The binder covers a largely helical surface of its target, a MafI family immunity protein. Leucines and tyrosines give this surface a hydrophobic patch, which is accompanied by several glutamates, an acidic loop and a C-terminal tail that is part nonpolar and part acidic.

Target sequence: MMTTTTQRILDLAAAAPATRGEDLVLLLGEANELYQQGLKELHRDVALRLDGLATADLMAAAETADMPCDASQDREEVILLLALAEWEMTPAALAYTQMAETAAHRGICLIPEE

Starting minibinder, 82 residues: SEEIKRKIKEFYEIRIEIKKILRKARKTKDRKLFNEGEELFMNLLRGIAREIKKAGGKSKALLKTLITFNYELELLKVLFNQ

Here is the predicted structure of the unmutated complex.
Amino acid sequence: MMTTTTQRILDLAAAAPATRGEDLVLLLGEANELYQQGLKELHRDVALRLDGLATADLMAAAETADMPCDASQDREEVILLLALAEWEMTPAALAYTQMAETAAHRGICLIPEE
Amino acid sequence: SEEIKRKIKEFYEIRIEIKKILRKARKTKDRKLFNEGEELFMNLLRGIAREIKKAGGKSKALLKTLITFNYELELLKVLFNQ
């Protein structure tokens, strides 16, 4: 089911190509906040779903999801990688990535180089 | 390009070392150590951002790396504060 957060990210992504300058910075900032909110919610749901699975099984799943783990990572770190992998395949996350690409091409990056 | 792939590999190696610091901070409940690791992680993100700018914003691989690492840090902060 599409959430209000997901739909808003899609709407912002649709507006990005026609948005310039400071307005694009503001649009990207709002999308970033919604992205973080959605990811935190998914992380909570993923952690509940994976409760009780052995760390070795989680690491194997991470390798399959192209999120390889180093041997030192603990169970909680592997779960967050699985949440990232699942999140990155959602329509909202793909749209956000496209927004970030559009912005980067115009010299606007989501992390200021300082 | 092969240069960008090499730089991404280096960023992943640096990330592993910083995560060791953040993990130690979490397990010992050491907020000062976590803040230090967080600042190191932010410097890593800034380094990736500089490489994106040098590439004219056209490297999807660098951008994906930045996005993934940025949100990994956010979840690591969640883990520490739980």

At the outset, binder helix 1 faces the target's S72 to E77 stretch, helix 2 meets the tail, and helix 3 lies across the hydrophobic patch. Nothing here is measured in a lab: the structures are computed, and so is the verdict on each change. Every round makes one or two mutations in the template, meaning the best binder so far.

## Round 1: I16Y and L63F

Do I16Y and L63F together give the target a stronger partner than the template?

Prediction: No, a far weaker one. In the template, I16 on helix 1 only grazes target D70, while L63 on helix 3 rests against target A100 and E101. The mutant cannot be placed on the target reliably. The two aromatic rings may crowd the interface, but neither can be blamed alone.

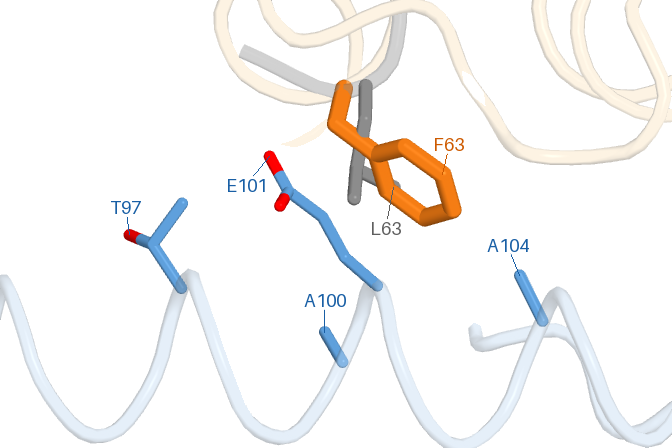
L63F beside target T97, A100, E101 and A104, with the old side chain in gray, the new one in orange and target residues in blue. Only one of the repeated predictions is pictured each time, with dashes for its possible hydrogen bonds; the text follows the consensus of the predictions, so the two can differ.

## Round 2: E74M

Does E74M help, hurt or make no difference?

Prediction: It hurts badly. Both side chains lie against target Q36 from helix 3, but binder L66 loses target L110 and binder I67 loses target T97. Methionine finds no new partner, so a long nonpolar chain may be a poor match for this spot beside a polar amide.

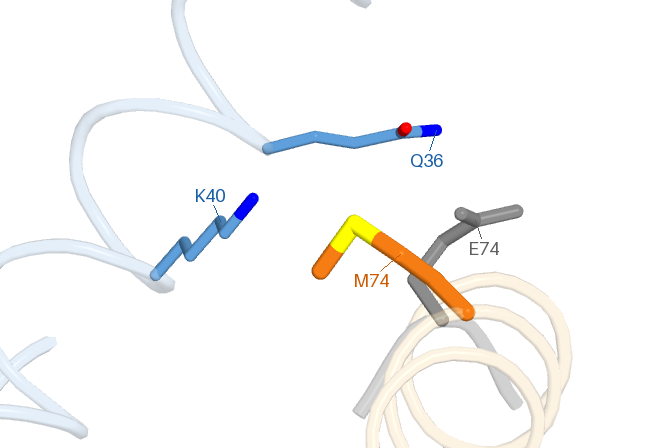
E74M with target Q36 and K40.

## Round 3: L63M

What does L63M do to the binder's affinity for the target?

Prediction: It lowers it sharply. Methionine keeps leucine's contacts with target A100 and E101, and elsewhere there are both gains and losses. The contacts offer no clear cause, though a flexible, unbranched chain might seat helix 3 less firmly.

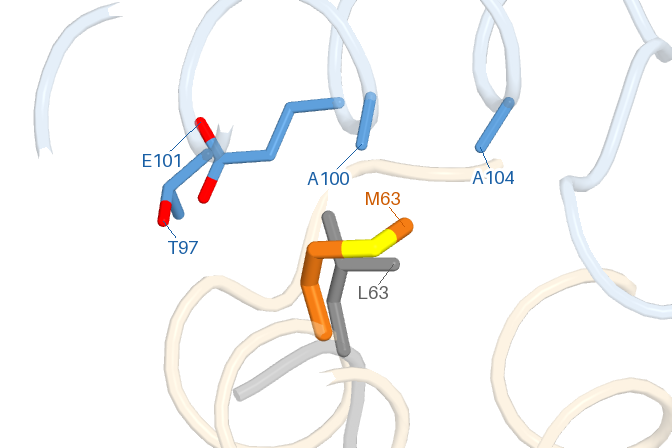
L63M with target T97, A100, E101 and A104.

## Round 4: K77E

Would K77E make the binder a stronger partner?

Prediction: No, a much weaker one. Neither residue at this helix 3 position holds a lasting contact, yet binder R26 and K27 lose their salt bridges to target E77 and D74, respectively. Turning a positive charge negative plausibly works against an acidic target even at a distance.

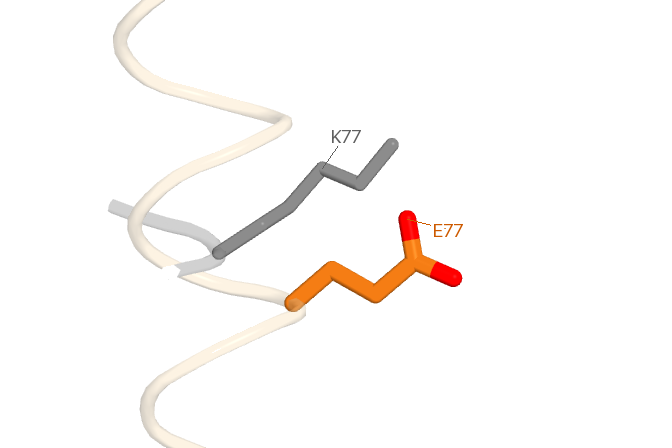
K77E, with no target residue near enough to be drawn.

## Round 5: K60R

How does K60R rate: helpful, harmful or neutral?

Prediction: Very harmful. Lysine on helix 3 leans on target E101, and arginine adds a salt bridge to it. However, the bridges from binder R26 to target E77 and binder K27 to target D74 disappear. The local gain may come at the expense of the fit along helix 1.

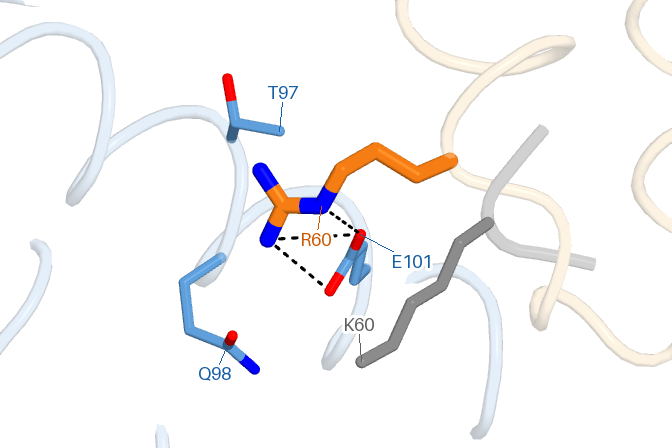
K60R with target T97, Q98 and E101.

## Round 6: R23Q

How does affinity respond to R23Q?

Prediction: It falls steeply. On helix 1, R23 hydrogen-bonds to target S72, including its backbone, and forms a salt bridge with target E77. Glutamine manages only a hydrogen bond to E77. The shorter, neutral side chain seems unable to hold both partners as arginine does.

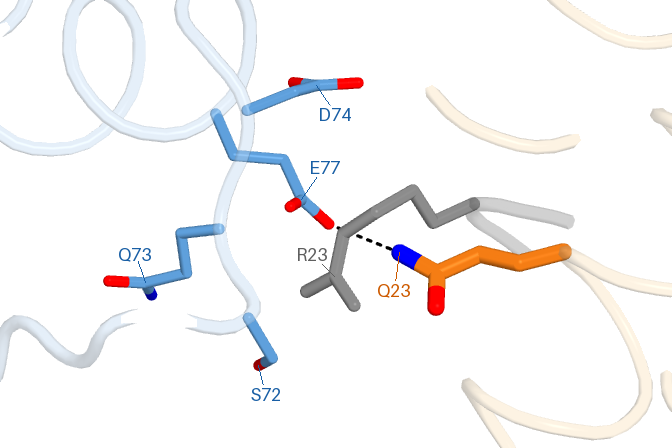
R23Q with target S72, Q73, D74 and E77.

## Round 7: R23K and I67L

Does the target get a stronger partner from R23K with I67L?

Prediction: No, a far weaker one. Lysine retains the bridge to target E77 but gives up target S72, and binder R26 and K27 lose their bridges. On helix 3, position 67 trades target T97 and L110 for Y35 and Y96. Charge alone may be insufficient at binder position 23, although the paired mutation leaves that uncertain.

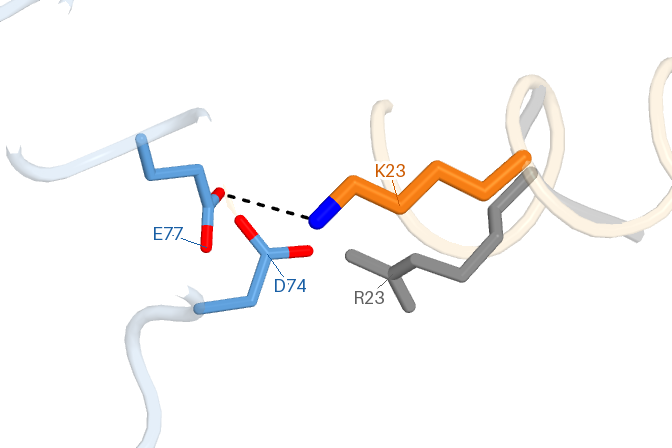
R23K with target D74 and E77, the old binder overlaid on the new pose.

## Round 8: I52H

Is I52H a help, a hindrance or neutral?

Prediction: A large hindrance. Either residue on helix 2 just brushes target A104, so direct contact explains little. A polar ring could disturb the binder's own helix packing, which would fit the reshuffled salt bridges on helix 1.

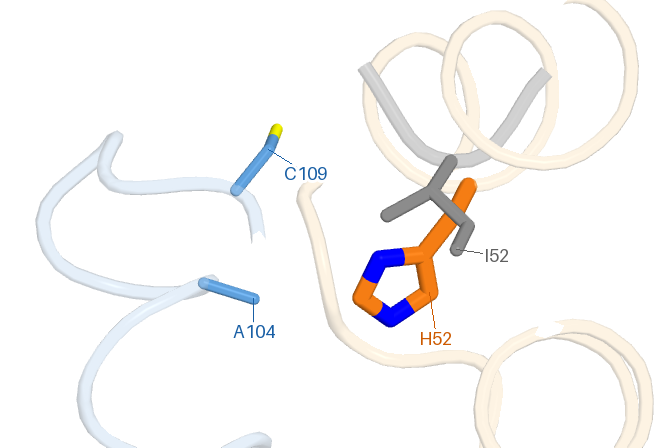
I52H with target A104 and C109.

## Round 9: I52L and Y71I

What do I52L and Y71I do to affinity?

Prediction: They lower it. Binder position 52 remains marginal to the interface. On helix 3, Y71 hydrogen-bonds to target N32 and Y96 and nestles among Y35, Q36, L39 and Y96. Isoleucine touches target Y35, L39 and L84 but makes neither bond. That loss may contribute, though the two mutations cannot be separated.

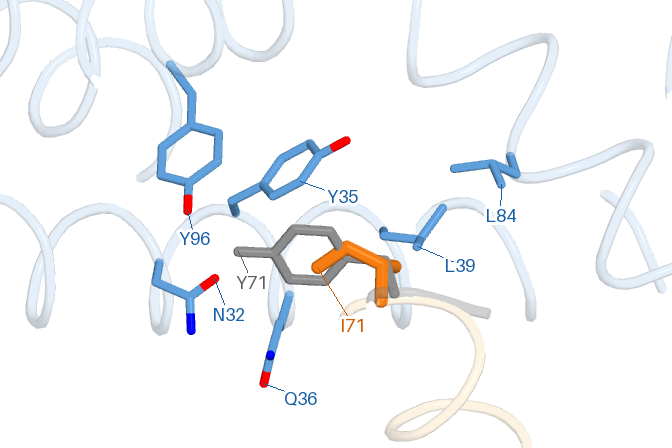
Y71I with target N32, Y35, Q36, L39, L84 and Y96.

## Round 10: R26N

Is the binder a stronger partner with R26N?

Prediction: No, a much weaker one. From helix 1, arginine pairs with both D74 and E77 of the target. Asparagine holds on to nothing, and neighboring binder K27 also lets go of D74. This acidic cluster appears to call for both reach and positive charge.

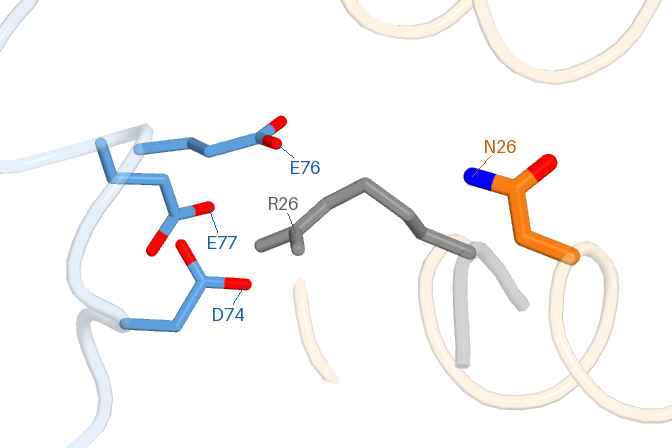
R26N with target D74, E76 and E77.

## Round 11: I67Y

Does I67Y help, hurt or leave things level?

Prediction: It hurts greatly, so the starting design is still the template. Isoleucine sits against target T97 and L110, whereas tyrosine meets Y96 and A100. Binder L66 loses target L110, and helix 1 loses salt bridges, suggesting that the ring is too bulky to fit without disturbing the rest.

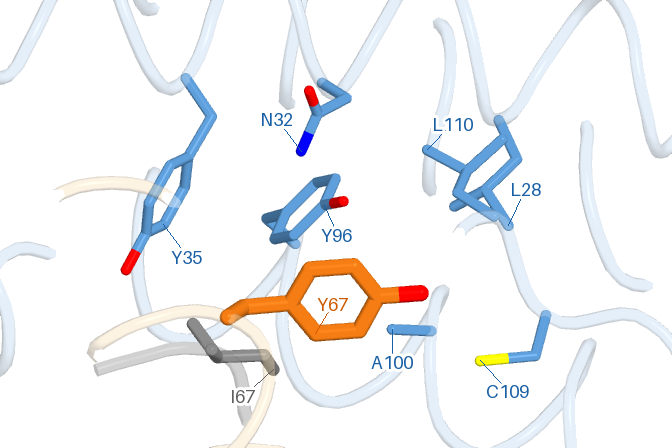
I67Y with target L28, N32, Y35, Y96, A100, C109 and L110.

## Round 12: E74T

What happens to affinity with E74T?

Prediction: It rises, and E74T enters the template. Threonine keeps the contact with target Q36 and adds target L39, while binder I67 picks up target Y96. Methionine also removed the negative charge here and fared badly, so threonine's compact, branched shape or its hydroxyl is a likelier explanation than charge alone.

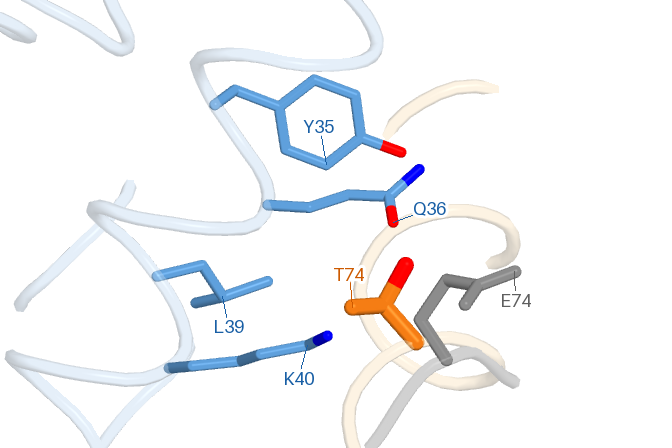
E74T with target Y35, Q36, L39 and K40.

## Round 13: T68R

Does T68R give the target a stronger partner than the template?

Prediction: Yes, a stronger one, and it is carried forward with E74T. On helix 3, threonine's hydrogen bond to target E88 becomes a salt bridge, and arginine also reaches target M67. Binder K64 gives up its own bridge to E88. Arginine probably pays off by combining a charged tip with a long stem that can pack.

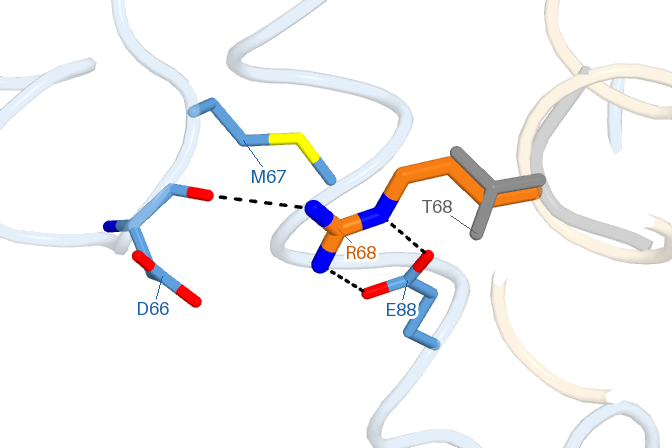
T68R with target D66, M67 and E88.

## Round 14: L79G

How would you rate L79G: helpful, harmful or neutral?

Prediction: Harmful. Near the end of helix 3, leucine lies against target E76 and L80, and glycine has no side chain to do so. The binder shifts, and helix 1 loses hydrogen bonds to target Q73 and the S72 backbone. Lost packing, perhaps with a looser helix end, is the likely cost.

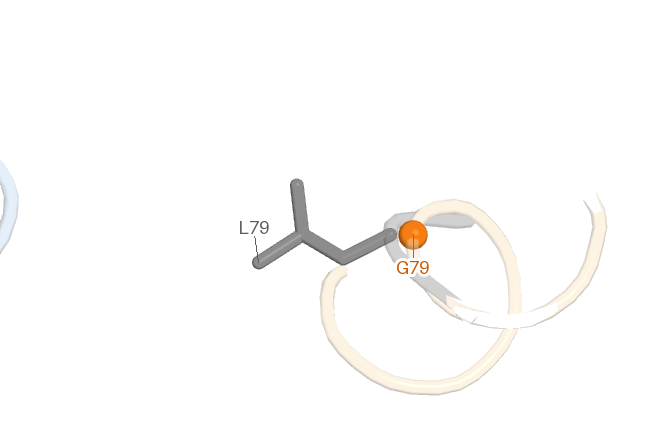
L79G, the old binder overlaid on the new pose, with no target residue close enough to show.

## Round 15: G56F

What does G56F do to affinity?

Prediction: It lowers it a great deal. Glycine in this binder loop skims target A104, and phenylalanine adds only a glancing touch on H105. Meanwhile helix 1 loses links to target Q73 and D74. The loop may depend on backbone angles that glycine adopts most easily.

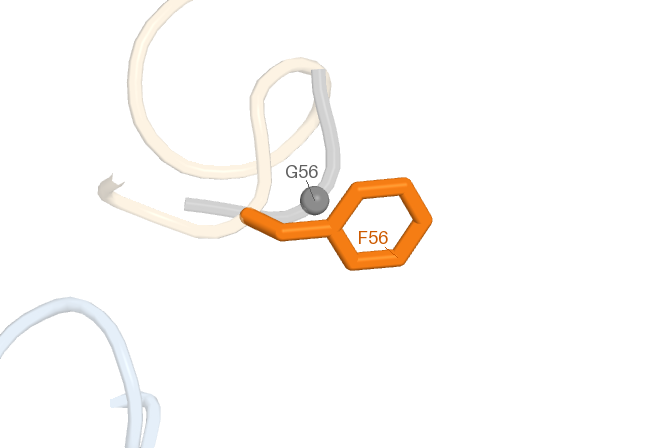
G56F, with no target residue in drawing range.

## Round 16: K20R

Would K20R make a stronger partner for the target?

Prediction: No, a roughly equivalent one, and the template keeps lysine. Both residues on helix 1 scarcely reach target S72. With the charge preserved and so little contact involved, the swap presumably has little to alter.

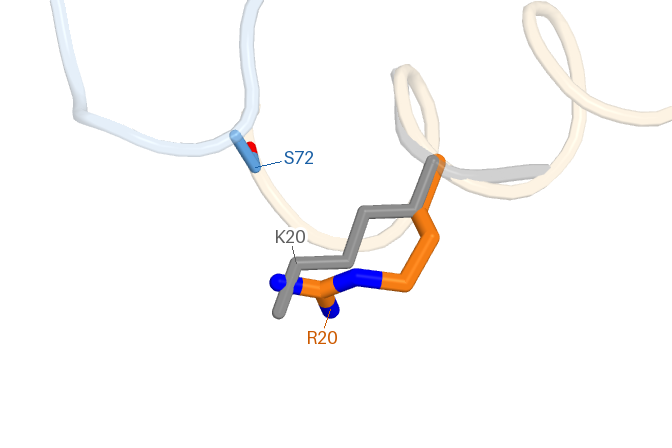
K20R with target S72.

## Round 17: L63I and Y71G

Taken together, are L63I and Y71G helpful, harmful or neutral?

Prediction: Helpful, and both join the template. Isoleucine keeps target A100 and E101 and adds A104. Binder Y71, which by now contacts target Y35, L39, L84 and Y96 and hydrogen-bonds to W87, gives way to a glycine that hardly meets the target. Nearby, binder I67 gains target Y35, and binder N70 moves its hydrogen bond from target Y35 to N32. Removing the ring may let helix 3 settle differently, or isoleucine's gain may outweigh a loss from glycine. Neither mutation is tested alone.

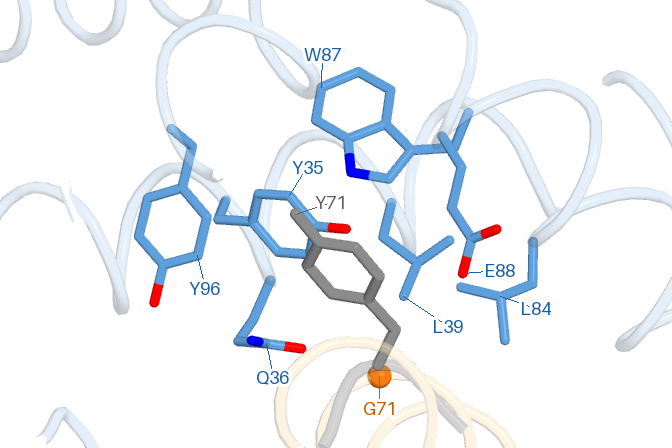
Y71G with target Y35, Q36, L39, L84, W87, E88 and Y96.

## Round 18: N70H

How does N70H affect affinity?

Prediction: Affinity holds about steady, and the template keeps asparagine. Histidine on helix 3 preserves the hydrogen bond to target N32 and adds contact with target I111. Either polar side chain seems able to fill the role, and the extra packing brings no evident benefit.

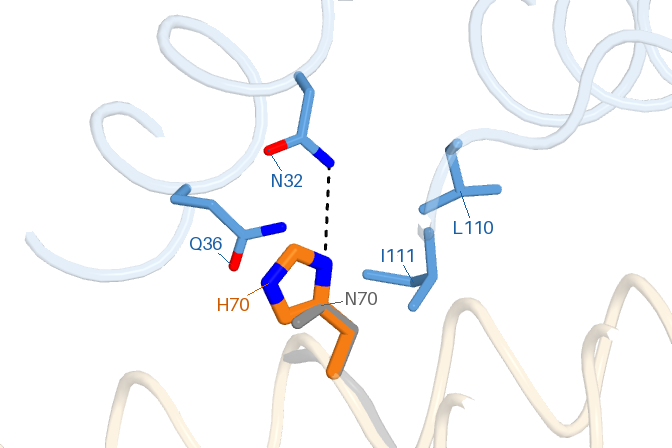
N70H with target N32, Q36, L110 and I111.

## The resulting design

The best design is the template from round 17, carrying L63I, T68R, Y71G and E74T. It is predicted to bind far better than the starting design, and its interface is modelled with confidence.

Final sequence: SEEIKRKIKEFYEIRIEIKKILRKARKTKDRKLFNEGEELFMNLLRGIAREIKKAGGKSKALIKTLIRFNGELTLLKVLFNQ

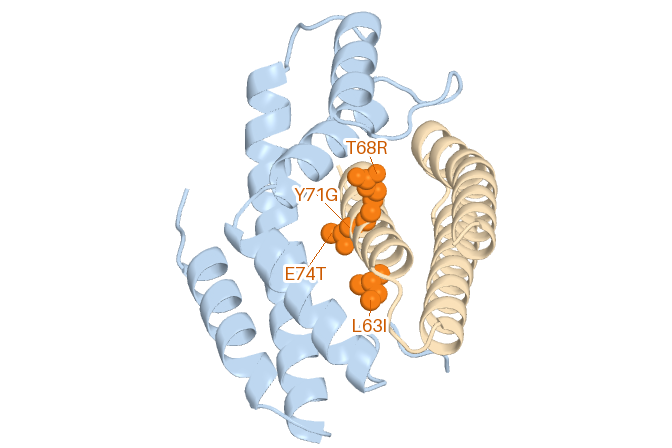
The whole final complex, with the target in pale blue, the binder in pale orange and side chains that differ from the start as orange spheres.

## What this target wants

The predictions favor long, positive side chains facing the target's acidic groups. Binder R23, R26 and K27 engage the target's D74 and E77 cluster, with R23 also holding the S72 backbone. Binder R68 pairs with target E88, and binder R46 and K53, neither varied here, pair with E114 and E113 on the target's tail.

Along helix 3, they favor branched side chains of moderate size: binder I63 against target A100, E101 and A104, binder I67 among target Y35, Y96, T97 and L110, and binder T74 beside target Q36. Binder L75, L76 and L79 cover target L80. Binder position 70 accepts asparagine or histidine as a hydrogen-bond partner for target N32. The binder's I63 and G71 are supported only as a pair.

In the binder, the predictions argue against shorter, neutral residues at 23 or 26, methionine at 63 or 74, and a negative charge at 77. They also disfavor the rings tried at 52, 56 and 67, and stripping the side chain from 79. An added salt bridge does not ensure a predicted gain, as K60R shows, so each mutation is best judged across the whole interface.